# Mutating a helical minibinder against cold shock protein CspA

A lone tryptophan lies on the strand surface of cold shock protein CspA, beside a patch of phenylalanines bordered by charged residues. This surface is the target of a 77-residue helical minibinder. All structures and binding outcomes described here are computed rather than measured.

Target sequence: MATGTVKWFNSQKGFGFIQPDNGGPDVFVHISAVERAGMSDLREGQKISYEIETDRRSGKSSAGSLQAA

Starting binder: SNLSFADERLLRRIFRLMFRQVLDVAREPAVRSRRAIDHVASAIIGEYEDKYEDLPALARELRRQRGRLTDSVFNAL

Backbone model:
């Protein structure tokens, strides 16, 4: 379980990025993970808790299991 | 790689659409790194792969285009 701050999110484009609290590269988040968490969007500056998930198709990591921090 | 003439034309049209979509997102200051662009490109390609799952040769070629899509967008910035 990791925490970070939403750097940018656009619900029309369907994705965004989270800046991890402990540093490291920004974490990609797709709108499907936001919807699975019962949220409609994310706002710039929002604190959020997440887990890193790996997309089996692309091998890229993204945020999932989102919760308000 | 051995697409029909019609499927090659469709691929070129899809690539142009994907390029515009990724480029539009990449104009956000938060998305200007090659790494971030690659994530966005991968997500958009995945959406088109799903849309064209009934054309597997086309979908496979779309998947192969990710690096080219990323490079093209990054170089256009």
């Amino acid at each position: 379980m990791a925490t970070g701050t939403v750097k940018w999110f656009n619900s029309q484009k369907g994705f965004g990025f989270i800046q991890p609290d402990n540093g490291g590269p920004d974490v990609f988040v797709h709108i499907s993970a936001v919807e699975r968490a019962g949220m409609s969007d994310l706002r710039e500056g929002q604190k959020i808790s997440y887990e890193i998930e790996t997309d089996r198709r692309s091998g890229k990591s993204s945020a999932g299991s989102l919760q308000a921090a | 790689s051995n697409l029909s003439f019609a499927d090659e034309r469709l691929l070129r049209r899809i690539f142009r659409l994907m390029f515009r979509q990724v480029l539009d997102v990449a104009r956000e200051p938060a998305v200007r790194s090659r790494r971030a662009i690659d994530h966005v490109a991968s997500a958009i390609i995945g959406e088109y792969e799903d849309k064209y799952e009934d054309l597997p040769a086309l979908a496979r070629e779309l998947r192969r285009q990710r690096g080219r899509l990323t490079d093209s967008v990054f170089n256009a910035l």

In the starting model, binder V25, E28 and V31 surround target W8, while A36, H39, V40, A43 and I44 of binder helix 2 cover target F15, F17 and F28. Each round mutates the running best, which is initially this design.

## Round 1: D24->E/R35->E

The binding outlook for D24->E/R35->E is likely neutral. In binder helix 1, D24 forms a salt bridge with target K13, which E24 only grazes. In helix 2, R35 rests against target P25 and hydrogen bonds to the D26 backbone, whereas E35 has no lasting partner. These contacts appear dispensable, but the starting design stays.

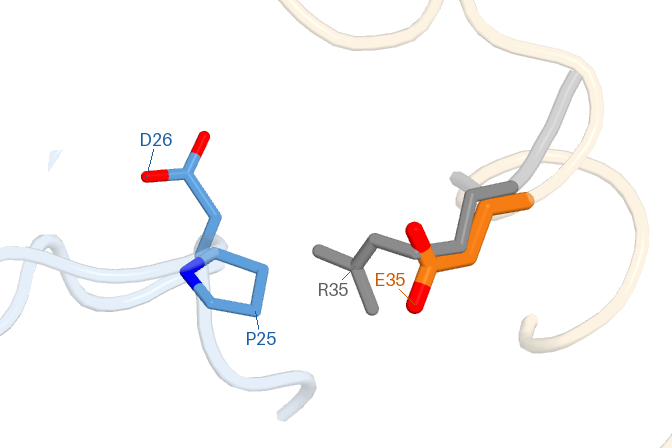
R35->E beside target P25 and D26, with the old side chain in gray, the new one in orange and target residues in blue. Here and below, any dashes link polar atoms that lie close in one sampled model; a bond that most other predictions lack is treated as absent in the text.

## Round 2: R66->E

For predicted binding, R66->E is strongly beneficial. R66 in binder helix 3 holds a positive charge near target K60, and glutamate replaces that likely repulsion with a salt bridge. Binder D38 and S42 also settle against K60, and A30 against target W8. The mutant becomes the running best.

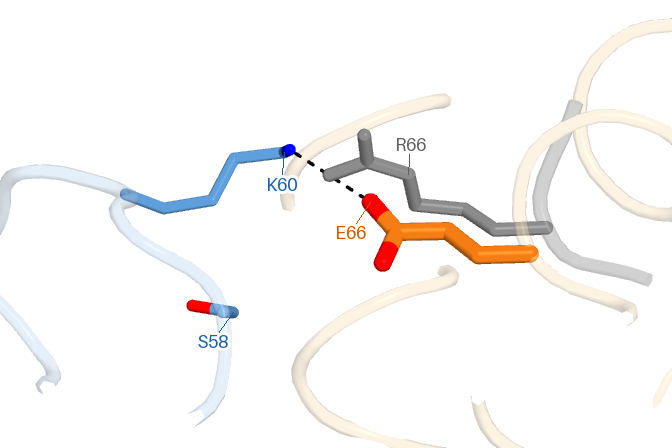
R66->E with target S58 and K60.

## Round 3: S42->D

For S42->D, modelled binding is much lower. This helix 2 position keeps its contact with target K60 and gains a hydrogen bond to target S58, but the new carboxylate sits close to target D55. Repulsion between the acids probably outweighs the added bond, and serine stays.

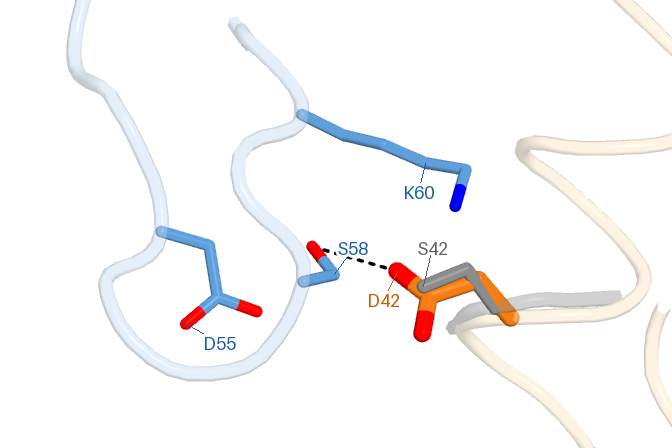
S42->D with target D55, S58 and K60.

## Round 4: Q65->L

Predicted binding under Q65->L is preserved. Neither glutamine nor leucine at this helix 3 position makes sustained contact with the target, which fits the neutral result. The running best is unchanged.

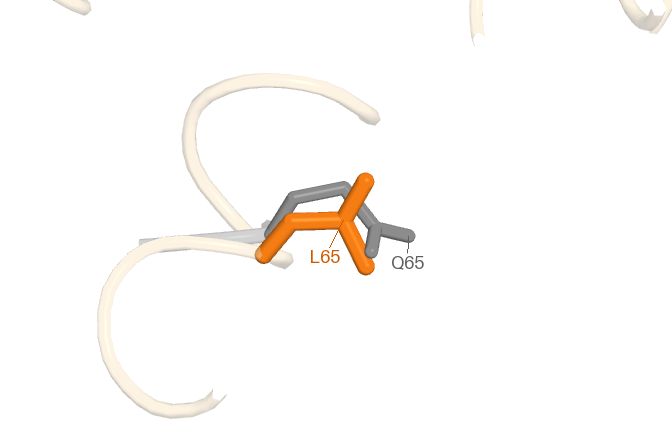
Q65->L, with no target residue near enough to draw.

## Round 5: P29->Y/A36->K

The P29->Y/A36->K mutant is expected to bind far less avidly than the running best. Beforehand, P29 in helix 1 has no consistent partner and A36 in helix 2 lies against target F17. The mutant cannot be placed reliably on the target, so contacts do not reveal the cause. The pair is set aside.

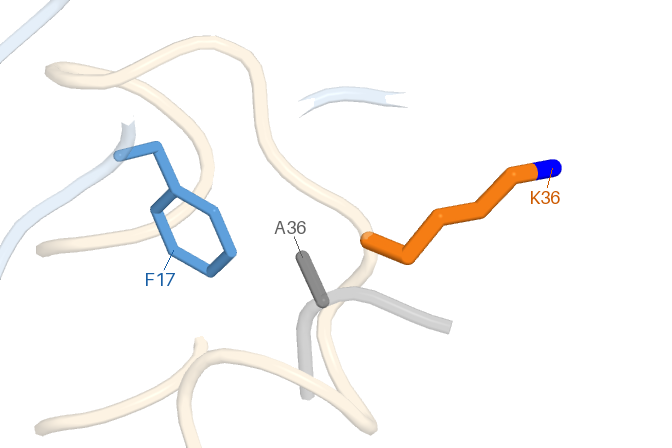
A36->K near target F17, with the variant overlaid on the earlier pose.

## Round 6: H39->I/S42->A

The binding outlook for H39->I/S42->A is likely very negative. Binder H39 sits against target F28 and K60, and S42 also touches that lysine. With both polar side chains replaced by aliphatic ones, no dependable binding mode emerges. Either mutation could be responsible, and neither is kept.

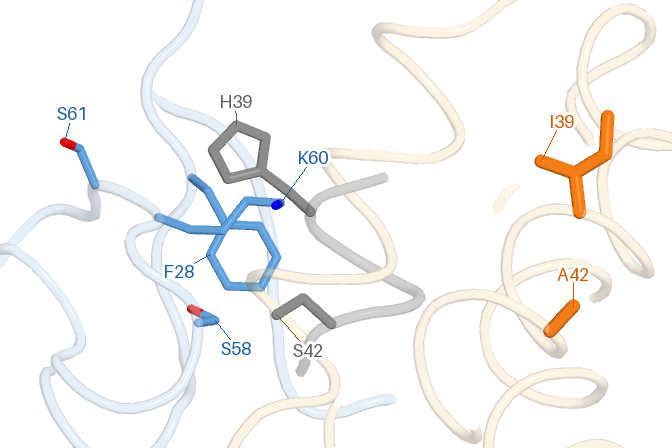
H39->I/S42->A overlaid on the earlier pose, with target F28, S58, K60 and S61.

## Round 7: D50->I

For computed binding, D50->I is severely detrimental. D50 in helix 2 forms a salt bridge with target R57, which isoleucine cannot make. Losing that pairing, or exposing a hydrophobic side chain, may explain why the binder's position becomes uncertain. Aspartate is retained.

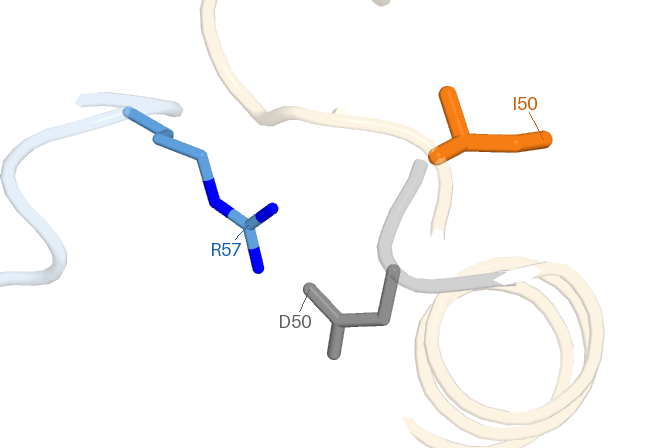
D50->I overlaid on the earlier pose, with target R57.

## Round 8: R35->E/A36->K

For R35->E/A36->K, predicted binding is higher. K36 keeps alanine's contact with target F17 and reaches target D26 to form a salt bridge, although it also approaches the positive charge of target K7. E35 gives up the hydrogen bond to the D26 backbone and only brushes target P25, while binder A30 loses contact with K7.

The new salt bridge is a plausible source of the gain, and removing the adjacent arginine may help accommodate the lysine. Neither mutation is tested alone, and both enter the running best.

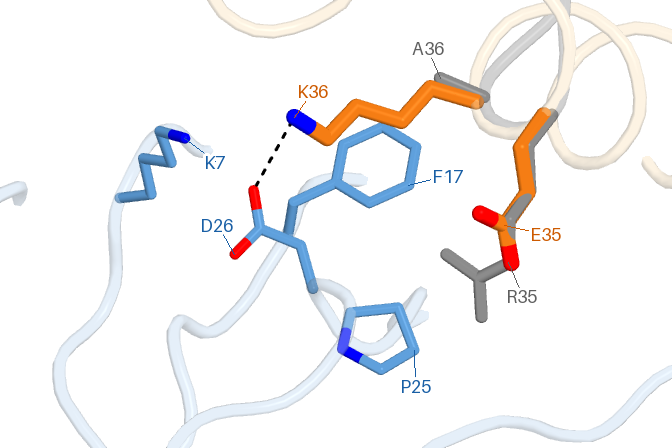
R35->E/A36->K with target K7, F17, P25 and D26.

## Round 9: P29->Y/Q65->L

Modelled binding under P29->Y/Q65->L is greatly improved. Where proline has no partner, Y29 lies against target W8 and N10 and hydrogen bonds to N10. The gain comes despite the loss of binder D24's salt bridge to target K13 and of the packing of binder E28 and A30 against W8. L65 remains off the interface and is neutral alone in round 4, so tyrosine is the likelier cause. Both are carried forward.

Y29 and K36, which fare poorly together in round 5, now coexist alongside E35 and L65. Their value therefore seems to depend on context, perhaps on the charge at binder position 35.

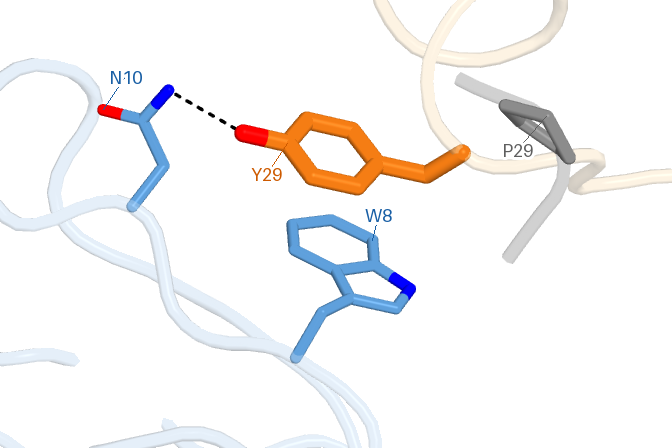
P29->Y with target W8 and N10.

## Round 10: Y29->S/D38->Q

The Y29->S/D38->Q mutant is predicted to bind much less avidly than the running best. S29 still touches target W8 but loses N10, and Q38 in helix 2 contacts target K60 without aspartate's salt bridge. Binder V40 also leaves target F17. New bonds from binder G46 and E49 to target R57 apparently fail to compensate, and the pair is dropped.

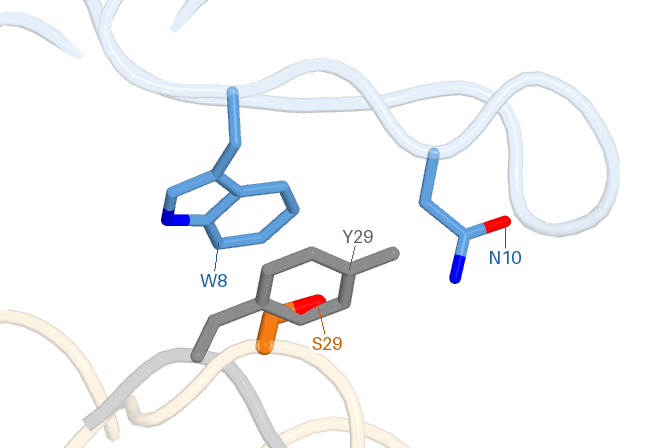
Y29->S with target W8 and N10.

## Round 11: A43->L

The predicted binding outlook for A43->L is strongly negative. Alanine touches target F15, while leucine also reaches target F28 and H30. However, binder V25 loses target W8 and binder I44 loses F15. The larger side chain may wedge helix 2 away from its close fit, so added contacts at one position cost others. Alanine stays.

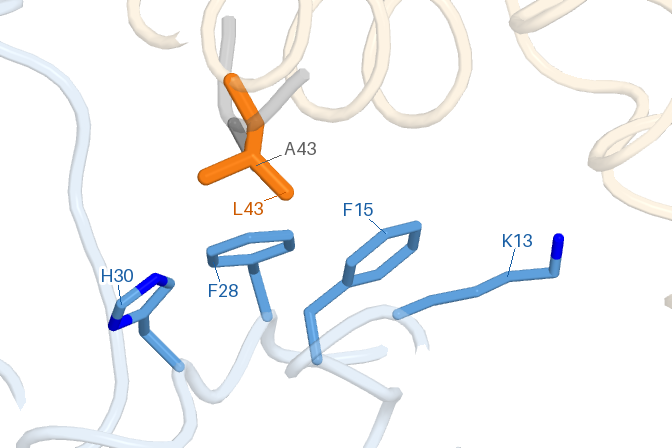
A43->L with target K13, F15, F28 and H30.

## Round 12: H39->W/S42->N

For predicted binding, H39->W/S42->N is highly detrimental. Both mutations enlarge residues that touch target K60, with H39 also meeting target F28. Crowding is possible, but the modelled complex is too uncertain to show it or to separate the two effects. Neither is adopted.

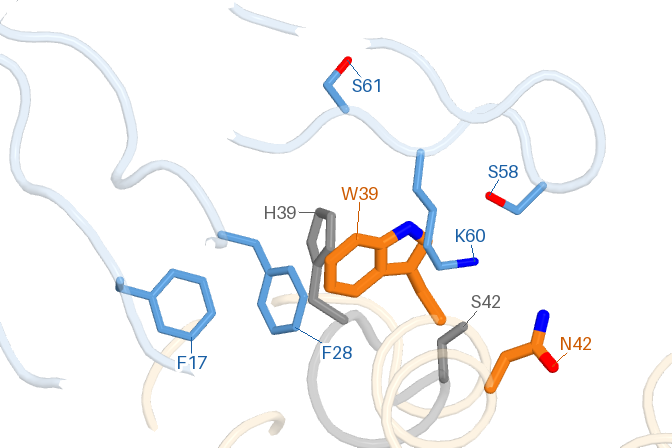
H39->W/S42->N overlaid on the earlier pose, with target F17, F28, S58, K60 and S61.

## Round 13: H39->Y

For H39->Y, expected binding is far lower. This mutation alone leaves the binder without a well-defined placement, so an aromatic ring is not sufficient here. The space beside target F28 and K60 seems to suit histidine's particular size and polarity, and H39 remains.

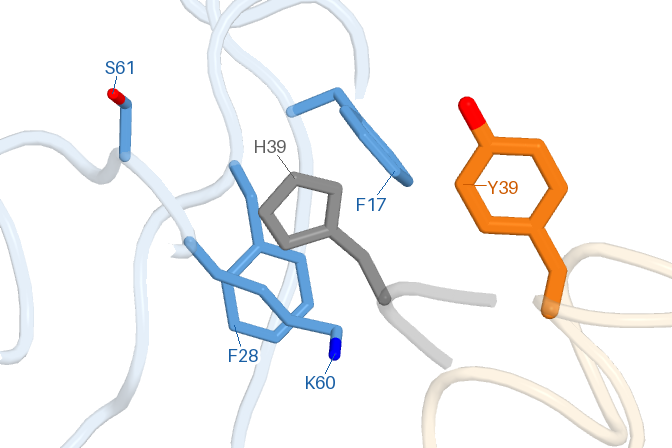
H39->Y overlaid on the earlier pose, with target F17, F28, K60 and S61.

## Round 14: Y29->I/K36->W

Computed binding under Y29->I/K36->W is severely impaired. I29 keeps target W8 but loses N10, while W36 lies against target K7, F17 and D26 without a salt bridge. Binder V31 also loses W8. Although helix 2 gains contacts with target F17, F28 and R57, these apparently cannot replace the lost polar pairings. The running best stands.

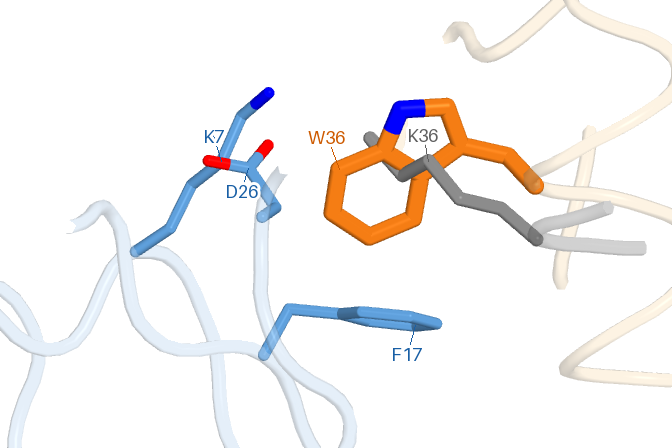
K36->W with target K7, F17 and D26.

## Round 15: H39->S/A43->L

The H39->S/A43->L mutant is expected to bind far less avidly than the running best. No trustworthy arrangement of the complex emerges. Serine probably leaves a gap beside target F28 and K60, but A43->L is already damaging alone, so serine's share is unknown. Both are discarded.

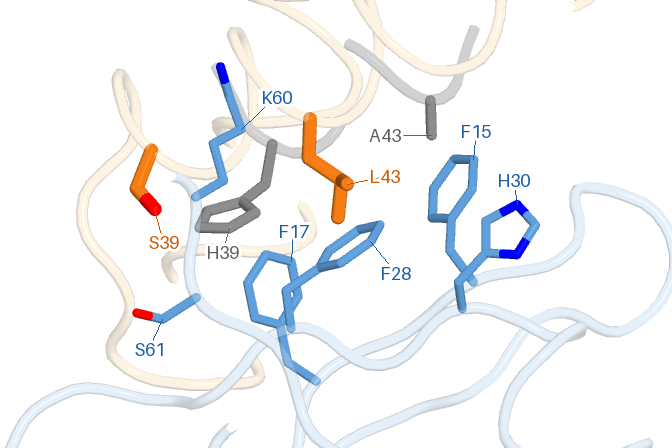
H39->S/A43->L overlaid on the earlier pose, with target residues including F15, F28, H30 and K60.

## Round 16: V31->I

The binding outlook for V31->I is likely very negative. V31, in the loop between binder helices 1 and 2, rests against target W8. Isoleucine adds only a methylene group, yet the binder no longer docks convincingly. A tight fit is possible, though the contacts do not explain so large an effect. Valine stays.

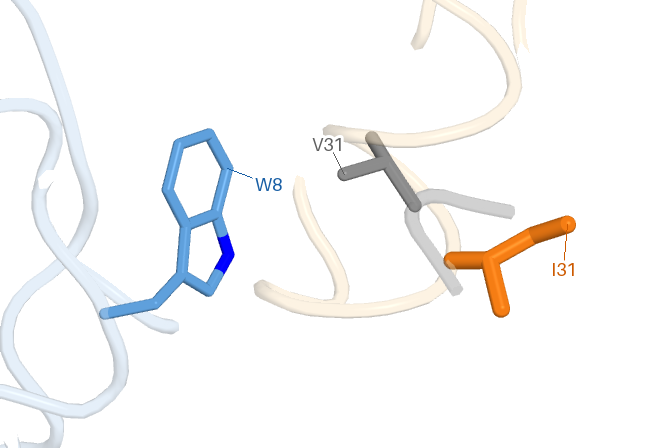
V31->I overlaid on the earlier pose, with target W8.

## Round 17: V40->S/E47->D

For modelled binding, V40->S/E47->D is strongly detrimental. In helix 2, V40 covers target F15 and F17, whereas E47 only skims target K13. The mutant's placement is unresolved. A small polar residue facing two phenylalanines is the more plausible cause, but it is not isolated, and neither mutation is kept.

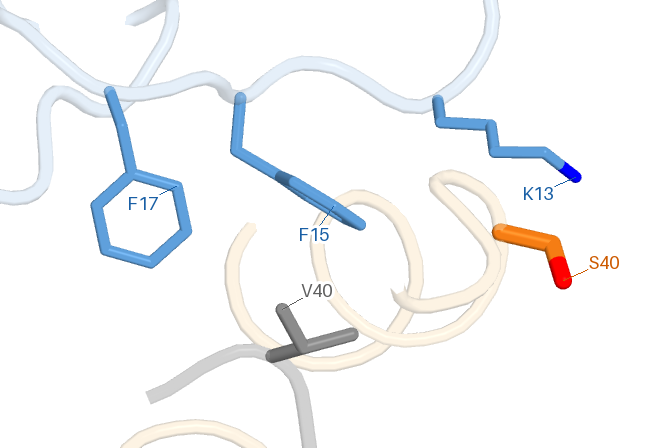
V40->S overlaid on the earlier pose, with target K13, F15 and F17.

## Round 18: V25->L

For V25->L, predicted binding is steady. Leucine in helix 1 keeps valine's contacts with target K13 and F15 but loses W8. Binder Q21 gains a hydrogen bond and binder E47 a salt bridge, both to K13, which may offset that loss. The running best keeps valine.

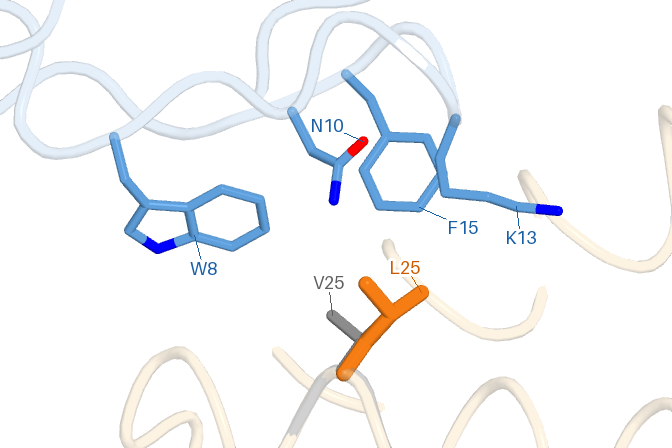
V25->L with target W8, N10, K13 and F15.

## Final design: P29->Y/R35->E/A36->K/Q65->L/R66->E

The overall best combines the mutations of rounds 2, 8 and 9. It is predicted to bind far better than the starting design, and its interface is modelled with confidence.

Final binder: SNLSFADERLLRRIFRLMFRQVLDVAREYAVRSREKIDHVASAIIGEYEDKYEDLPALARELRRLEGRLTDSVFNAL

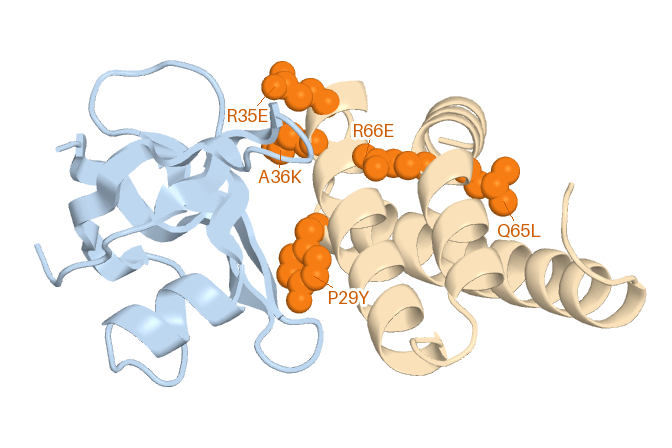
The final complex, with the target in pale blue, the binder in pale orange and side chains that differ from the start as orange spheres.

## What CspA wants from a binder

The predictions favor compact hydrophobic side chains over the aromatic patch: binder V25 and V31 against target W8, V40 across target F15 and F17, and A43 and I44 against F15. They also favor tyrosine at binder position 29, offering a ring to target W8 and a hydrogen bond to N10, and histidine at 39 beside target F28 and K60.

Around this patch, they favor complementary charges. Binder K36 pairs with target D26, in a design that also carries E35, while binder D38 and E66 pair with target K60 next to a small, neutral S42. Binder D50 is also preferred over isoleucine, although its salt bridge to target R57 is not among the final contacts.

The models argue against a positive charge at binder position 66, an acid at 42 near target D55, extra bulk at 31 or 43, and replacing H39. With less certainty, because the mutations come in pairs, they also disfavor a polar residue at 40 and giving up the polar bonds at 29, 36 and 38.